Engineer: The surface our nanobody covers spans a strand, helices and nearby loops on the molybdopterin synthase sulfur carrier subunit from TACK group archaea.

The target is: MKILVEVYGVLREIMGWKKMTYKVEDGLTVASLLDLILEEYPKARDVILEGGAVKDYVKVLIDGRDFRFIEGLKTKLRDGSVVSIFPPAGGG

The starting binder, numbered sequentially rather than by an antibody scheme, is: QLQLVESGGGLVQAGGSMRLSCAASGTIIDYAMGWHRQAPGKQRELVAKIGKRAEMYDDSVKGRFTISRDNTKNTVYLQMNSLKVEDTAVYYCAAALFGSSDFDYWGQGTQVTVSS

Backbone model:
Amino acid sequence: MKILVEVYGVLREIMGWKKMTYKVEDGLTVASLLDLILEEYPKARDVILEGGAVKDYVKVLIDGRDFRFIEGLKTKLRDGSVVSIFPPAGGG
Amino acid sequence: QLQLVESGGGLVQAGGSMRLSCAASGTIIDYAMGWHRQAPGKQRELVAKIGKRAEMYDDSVKGRFTISRDNTKNTVYLQMNSLKVEDTAVYYCAAALFGSSDFDYWGQGTQVTVSS
Repeated sequence: MKILVEVYGVLREIMGWKKMTYKVEDGLTVASLLDLILEEYPKARDVILEGGAVKDYVKVLIDGRDFRFIEGLKTKLRDGSVVSIFPPAGGG
Repeated sequence: QLQLVESGGGLVQAGGSMRLSCAASGTIIDYAMGWHRQAPGKQRELVAKIGKRAEMYDDSVKGRFTISRDNTKNTVYLQMNSLKVEDTAVYYCAAALFGSSDFDYWGQGTQVTVSS
């Protein structure tokens, strides 16, 4: 299946892109997608995670909905899903 | 030290197809492999990348380009379909060891020119 991954803020600098289409196995979860991303971009780990959990002020949107309001890290992605990752807003 | 050599570039008409190859001097099984391109006056950009469990494509080439690898031949391919004049660039093969954020090995590039 194909999904669109959009990244914002400092993640754009870490990854070097704003949007990337990922071709992945069917039924991939948000947890597995984050694992894929963090394996390839380890500098993003401390931006997104604290103690293995997604930081409270990091947003992961699935087609515009916060993953926490779906099934959290167990949320299954579909072909054509848009995953948007927002780090903490600037301001230090 | 992995050496990468691109081939298959050249001149093609818009709407046409082209296949790039990247031959590696050693085993590529432990590397994420990528294709980058640089158009005149622009920064080099990631076009496609193939990792362990995912292929990634820049939005400008999705549905048109396909990356693939043959680990037994230590070769990476980029199939480019529905080519546009905007795809004109030097295309570079690159390798990043799994677990690294950086592409450490680069080919010298192959020119792709798309005419209208």

Analyst: Every structure here is computed, and every binding outcome is inferred from those models, not measured. Each variant is compared with the parent sequence, the best design so far, and only improvements carry forward.

Engineer: Is A54E, in CDR2, predicted to strengthen or weaken binding?

Analyst: To weaken it greatly. Binder Ala54 grazes target Tyr22, Lys23, Val24 and Leu36, and with glutamate no reliable complex emerges. A charge probably fits poorly in this partly hydrophobic spot.

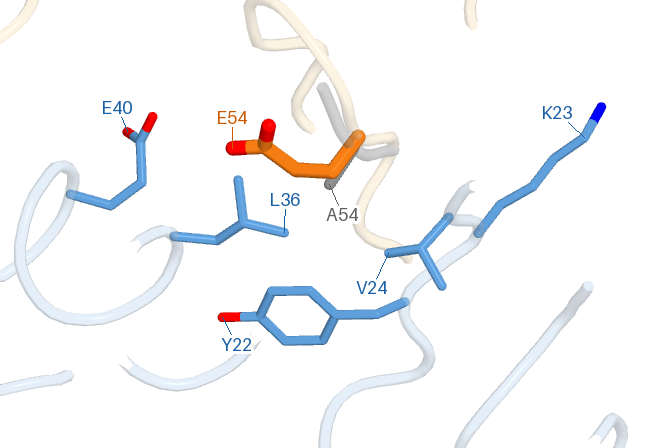
A54E, with the old side chain gray, the new one orange, and target Tyr22, Lys23, Val24, Leu36 and Glu40 blue. In every panel, a dashed line is a polar contact in that particular model; the discussion ignores those that don't recur across predictions.

Engineer: Describe how Y57W binds compared with the parent sequence.

Analyst: More weakly, as modelled. Tryptophan keeps this CDR2 position's backbone hydrogen bond to target Thr21 and lies against target Lys2, Thr21 and Lys23. Binder Lys62 loses contact with Thr21, however, so the larger ring may disturb its neighbours.

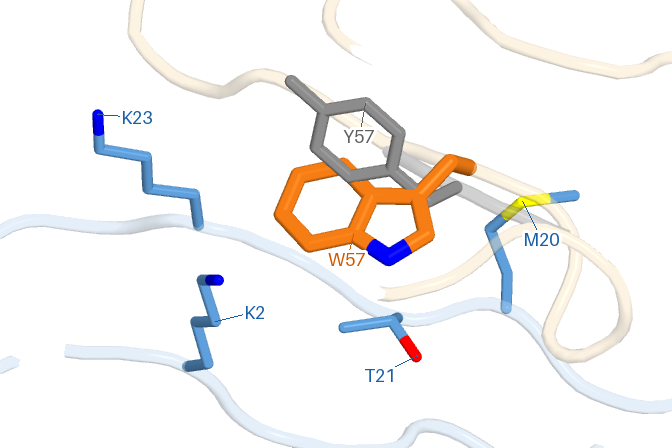
Y57W beside target Lys2, Met20, Thr21 and Lys23.

Engineer: Is K52R, also in CDR2, a gain or a loss?

Analyst: A predicted gain, so it is kept. Both side chains form a salt bridge with target Glu39, and arginine's broad guanidinium group may pair better. Binder Ala54 replaces Arg53 against target Leu36, while binder Asp59 reaches target Lys19.

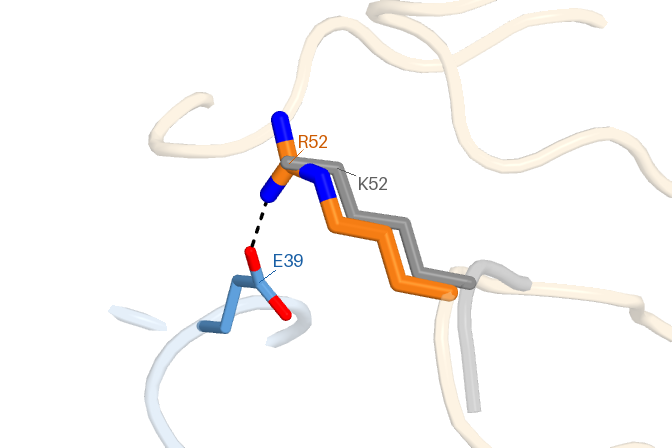
K52R beside target Glu39.

Engineer: Does E55I reduce affinity?

Analyst: Yes, predicted affinity falls sharply. Either residue rests against target Lys23 and bonds to its backbone. Binder Arg53 trades a salt bridge with target Glu25 for contact with Leu36, and binder Asp59 leaves target Lys19. Losing the negative charge beside Lys23 may also matter.

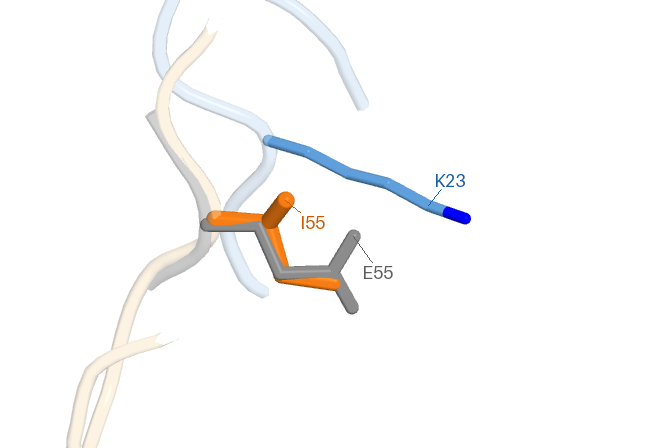
E55I beside target Lys23.

Engineer: Should Y57L strengthen or weaken binding?

Analyst: It is predicted to weaken it severely, leaving no dependable placement. Binder Tyr57 bonds to target Thr21 through its backbone, which leucine could also do, so that contact alone doesn't explain the loss.

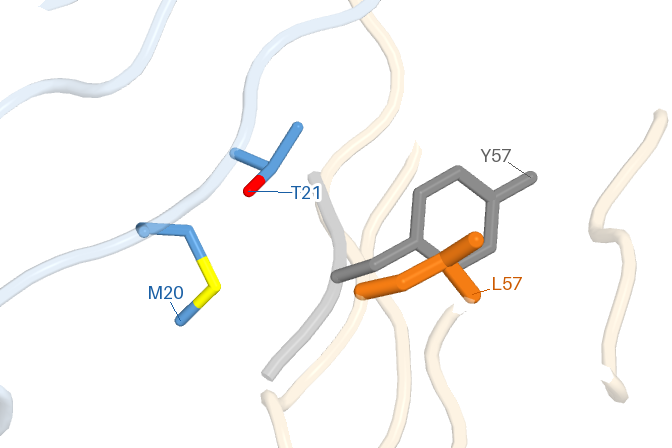
Y57L beside target Met20 and Thr21.

Engineer: How does R52G compare with the parent sequence?

Analyst: It is expected to bind far more weakly. Glycine removes the salt bridge to target Glu39 and may loosen CDR2, and the model no longer settles on a complex.

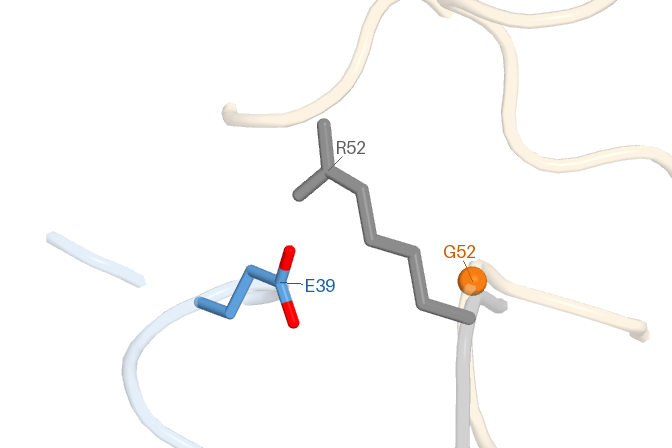
R52G beside target Glu39.

Engineer: Is M56V a gain or a loss?

Analyst: A wash in the predictions, so methionine stays. Binder Met56 touches target Trp17, Met20, Tyr22 and Tyr41, whereas the shorter valine reaches only Met20 and Tyr22. New contacts may compensate: binder Lys49 hydrogen-bonds to target Tyr41, and binder Phe98 meets target Glu40.

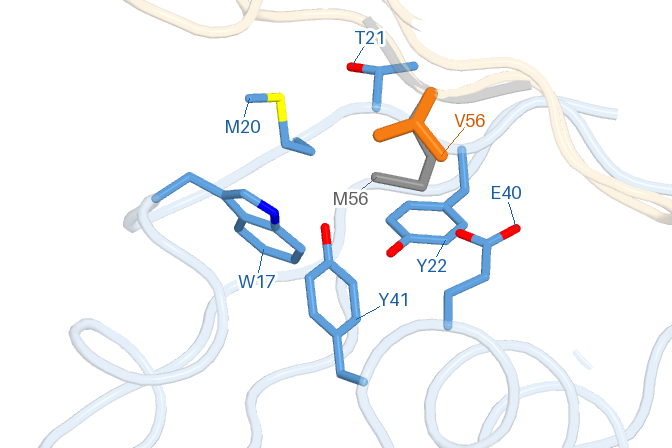
M56V among target Trp17, Met20, Tyr22 and Tyr41.

Engineer: Does R53Y lower affinity?

Analyst: Yes, the computed drop is large. Tyrosine cannot replace the salt bridge from binder Arg53 to Glu25 in a target loop, and the binder's position becomes uncertain.

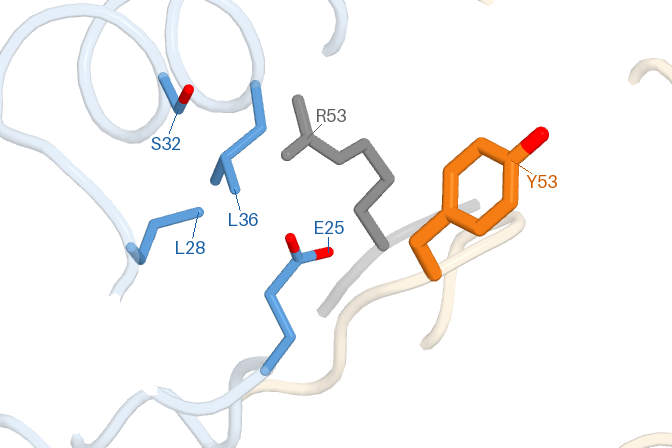
R53Y laid onto the parent's pose, near target Glu25, Leu28, Ser32 and Leu36.

Engineer: Is R53D predicted to strengthen or weaken binding?

Analyst: To weaken it greatly, with no credible docking. Aspartate removes the same bridge and probably repels target Glu25. Both changes suggest that a positive charge is useful here.

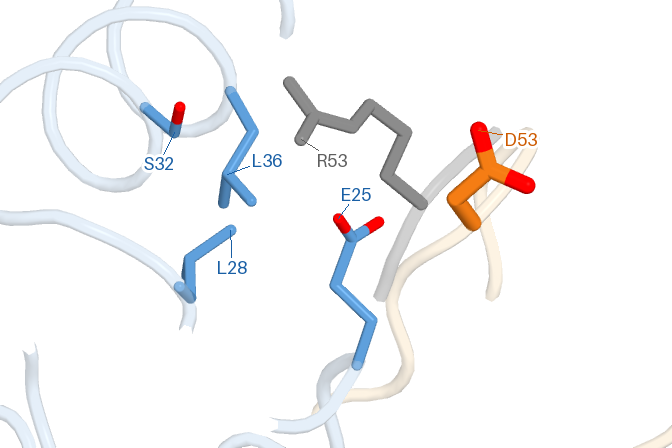
R53D laid onto the parent's pose, near target Glu25, Leu28, Ser32 and Leu36.

Engineer: Describe how G99L, in CDR3, binds relative to the parent sequence.

Analyst: Much more weakly, by prediction. Binder Gly99 skims target Glu39 and Pro42, and leucine yields no trustworthy complex. There may be no room for a side chain against that helical surface.

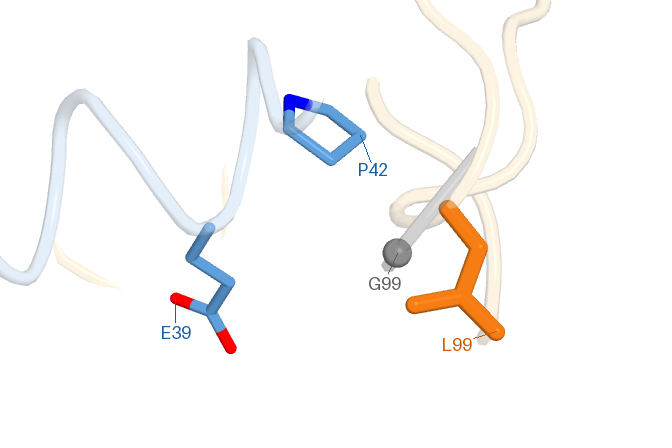
G99L beside target Glu39 and Pro42.

Engineer: Is G51K, in CDR2, a gain or a loss?

Analyst: A large predicted loss. Binder Gly51 lightly contacts target Glu40, so lysine might seem complementary, yet the variant cannot be placed reliably. Space or backbone shape may outweigh charge.

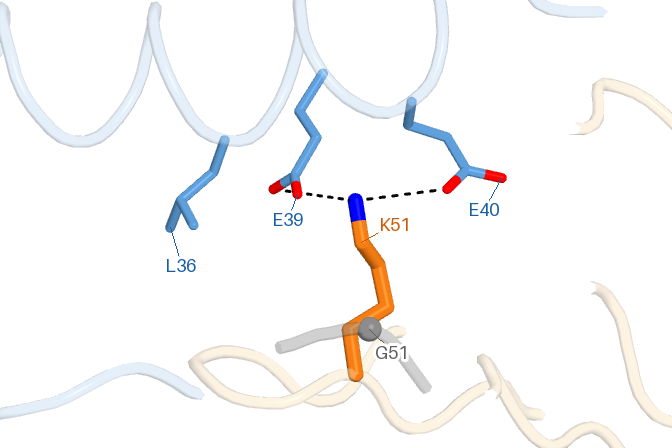
G51K near target Leu36, Glu39 and Glu40.

Engineer: Does A54V reduce affinity?

Analyst: No, modelled affinity is about the same, and alanine stays. Valine keeps target Tyr22 and exchanges Leu36 for Glu40. Binder Arg53 moves its salt bridge from target Glu25 to Glu39 and touches Leu36, while binder Asp102 pairs with target Lys43. Position 54 apparently tolerates a little more nonpolar bulk.

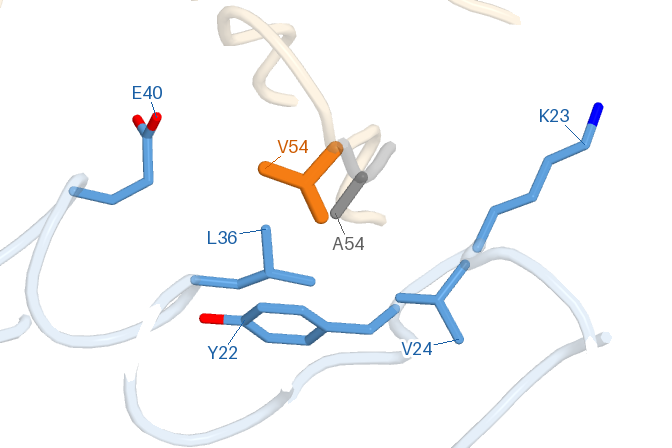
A54V among target Tyr22, Leu36 and Glu40.

Engineer: Should M56L strengthen or weaken binding?

Analyst: It is predicted to strengthen it, and joins K52R in the parent sequence. Of methionine's partners, leucine retains only target Tyr22, but binder Lys49 gains a hydrogen bond to target Tyr41 and binder Arg53 meets target Leu36. M56V gained that bond without improving, so leucine's shape may contribute.

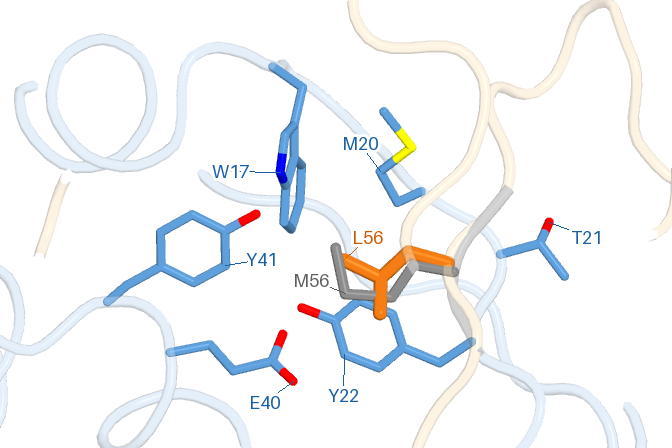
M56L among target Trp17, Met20, Tyr22 and Tyr41.

Engineer: How does S100Y, in CDR3, compare with that parent sequence?

Analyst: Its predicted binding is similar, so it isn't adopted. Serine and tyrosine both only brush target Glu40 and Pro42, so the ring seems to add little. Binder Gly99 gains a backbone hydrogen bond with target Glu39, while binder Arg53 leaves target Leu36.

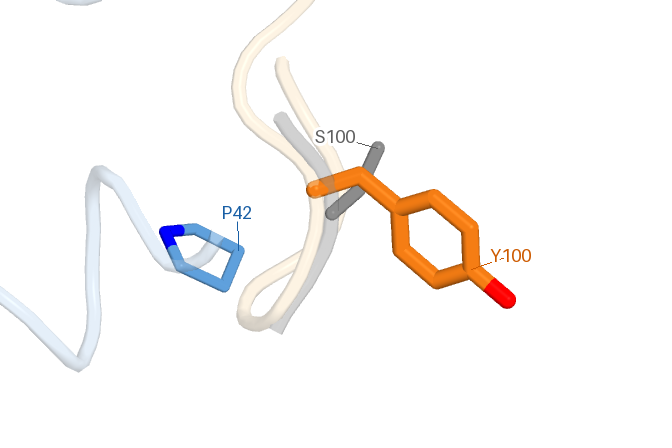
S100Y beside target Pro42.

Engineer: With Leu56 now in the binder, is Y57L a gain or a loss?

Analyst: Again a large predicted loss, with no convincing complex to preserve the bond to target Thr21. Since tryptophan cost less, an aromatic ring may help support this stretch of backbone.

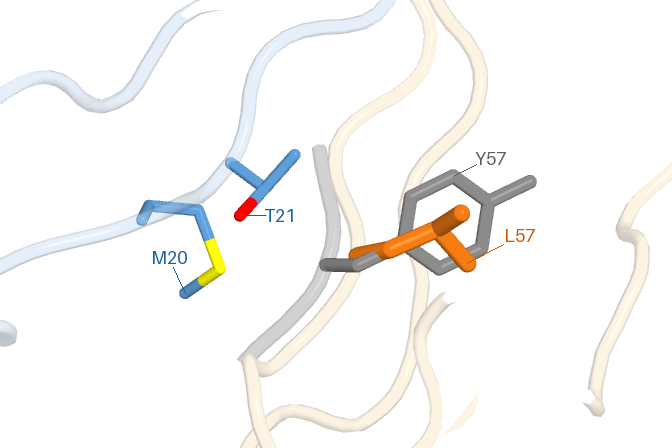
Y57L near target Met20 and Thr21.

Engineer: Does L56I reduce affinity?

Analyst: Yes, steeply in the prediction. Isoleucine keeps target Tyr22 and adds Met20, so the contacts don't explain it. Nor is branching near the backbone a complete answer, because valine roughly matched methionine.

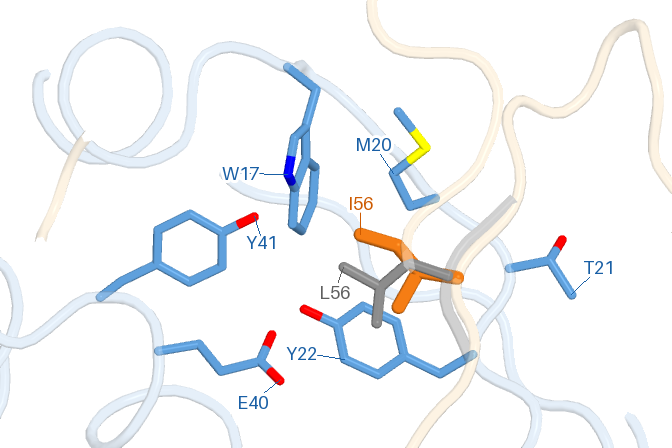
L56I among target Trp17, Met20, Tyr22 and Tyr41.

Engineer: Is G51Y expected to strengthen or weaken binding?

Analyst: The model has it far weaker. Glycine's slight contact with target Glu40 gives way to an unresolved binding position. As lysine fared similarly, the loop probably needs glycine's smallness or flexibility.

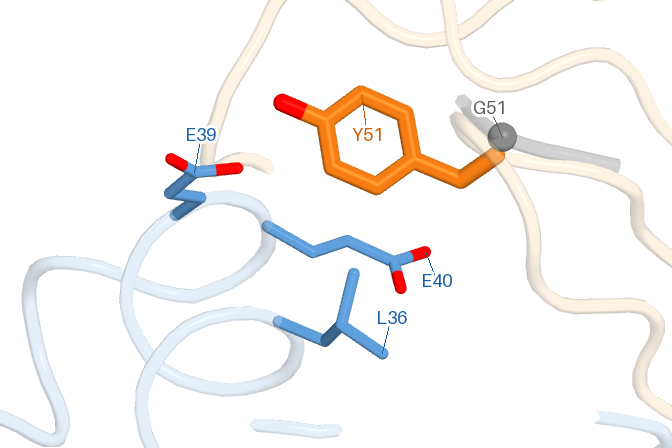
G51Y near target Leu36, Glu39 and Glu40.

Engineer: Describe how S101N, in CDR3, binds compared with the parent sequence.

Analyst: More tightly, as predicted, and it is kept. Serine only rests against target Lys43. Asparagine hydrogen-bonds to the backbone of target Ile14 and Lys43 and nestles against Tyr41, Pro42 and Lys43, its amide plausibly reaching groups that serine cannot. Binder Lys49 also gains packing with target Glu40, while target Glu39 gains contact with binder Phe98 and a backbone hydrogen bond with binder Gly99.

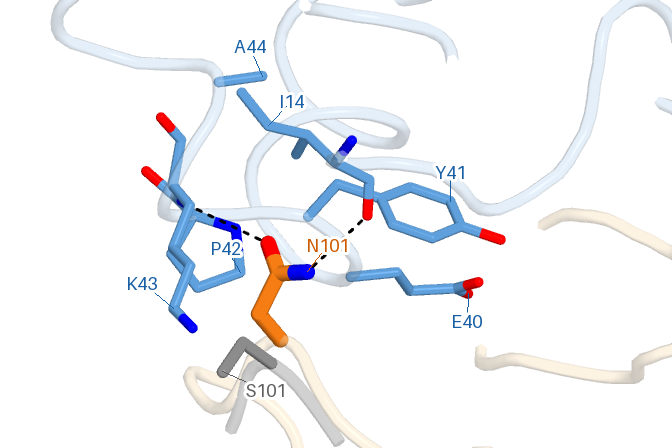
S101N among target Ile14, Tyr41, Pro42 and Lys43.

Engineer: Which design is best overall?

Analyst: K52R/M56L/S101N, which has a confidently modelled interface and is predicted to bind far better than the start.

Its sequence is: QLQLVESGGGLVQAGGSMRLSCAASGTIIDYAMGWHRQAPGKQRELVAKIGRRAELYDDSVKGRFTISRDNTKNTVYLQMNSLKVEDTAVYYCAAALFGSNDFDYWGQGTQVTVSS

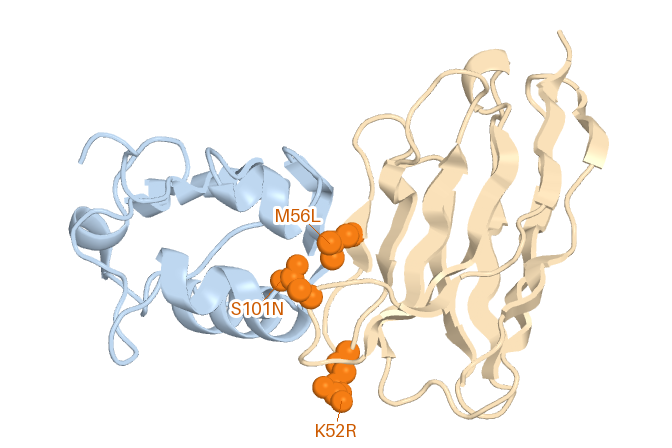
The whole final complex, with the target pale blue, the binder pale orange and the K52R/M56L/S101N side chains as orange spheres.

Engineer: What does this target want from a binder?

Analyst: The predictions favor a CDR2 that pairs with the target's strand, with binder Glu55 and Tyr57 bonding backbone to backbone with target Lys23 and Thr21. Their side chains seem to matter too, so keep the glutamate and tyrosine. Positive charges suit the acidic patch: binder Lys49, Arg52 and Arg53 meet target Glu40, Glu39 and Glu25, respectively. Leucine is favored at binder position 56, against target Met20 and Tyr22 in the final model, with a small nonpolar residue at 54. In CDR3, Asn101 supplies an amide that reaches the target's backbone.

The models argue against bulk at binder Gly51 or Gly99, an acid at 54, isoleucine at 55 or 56, leucine or tryptophan at 57, and removing the positive charge at 52 or 53.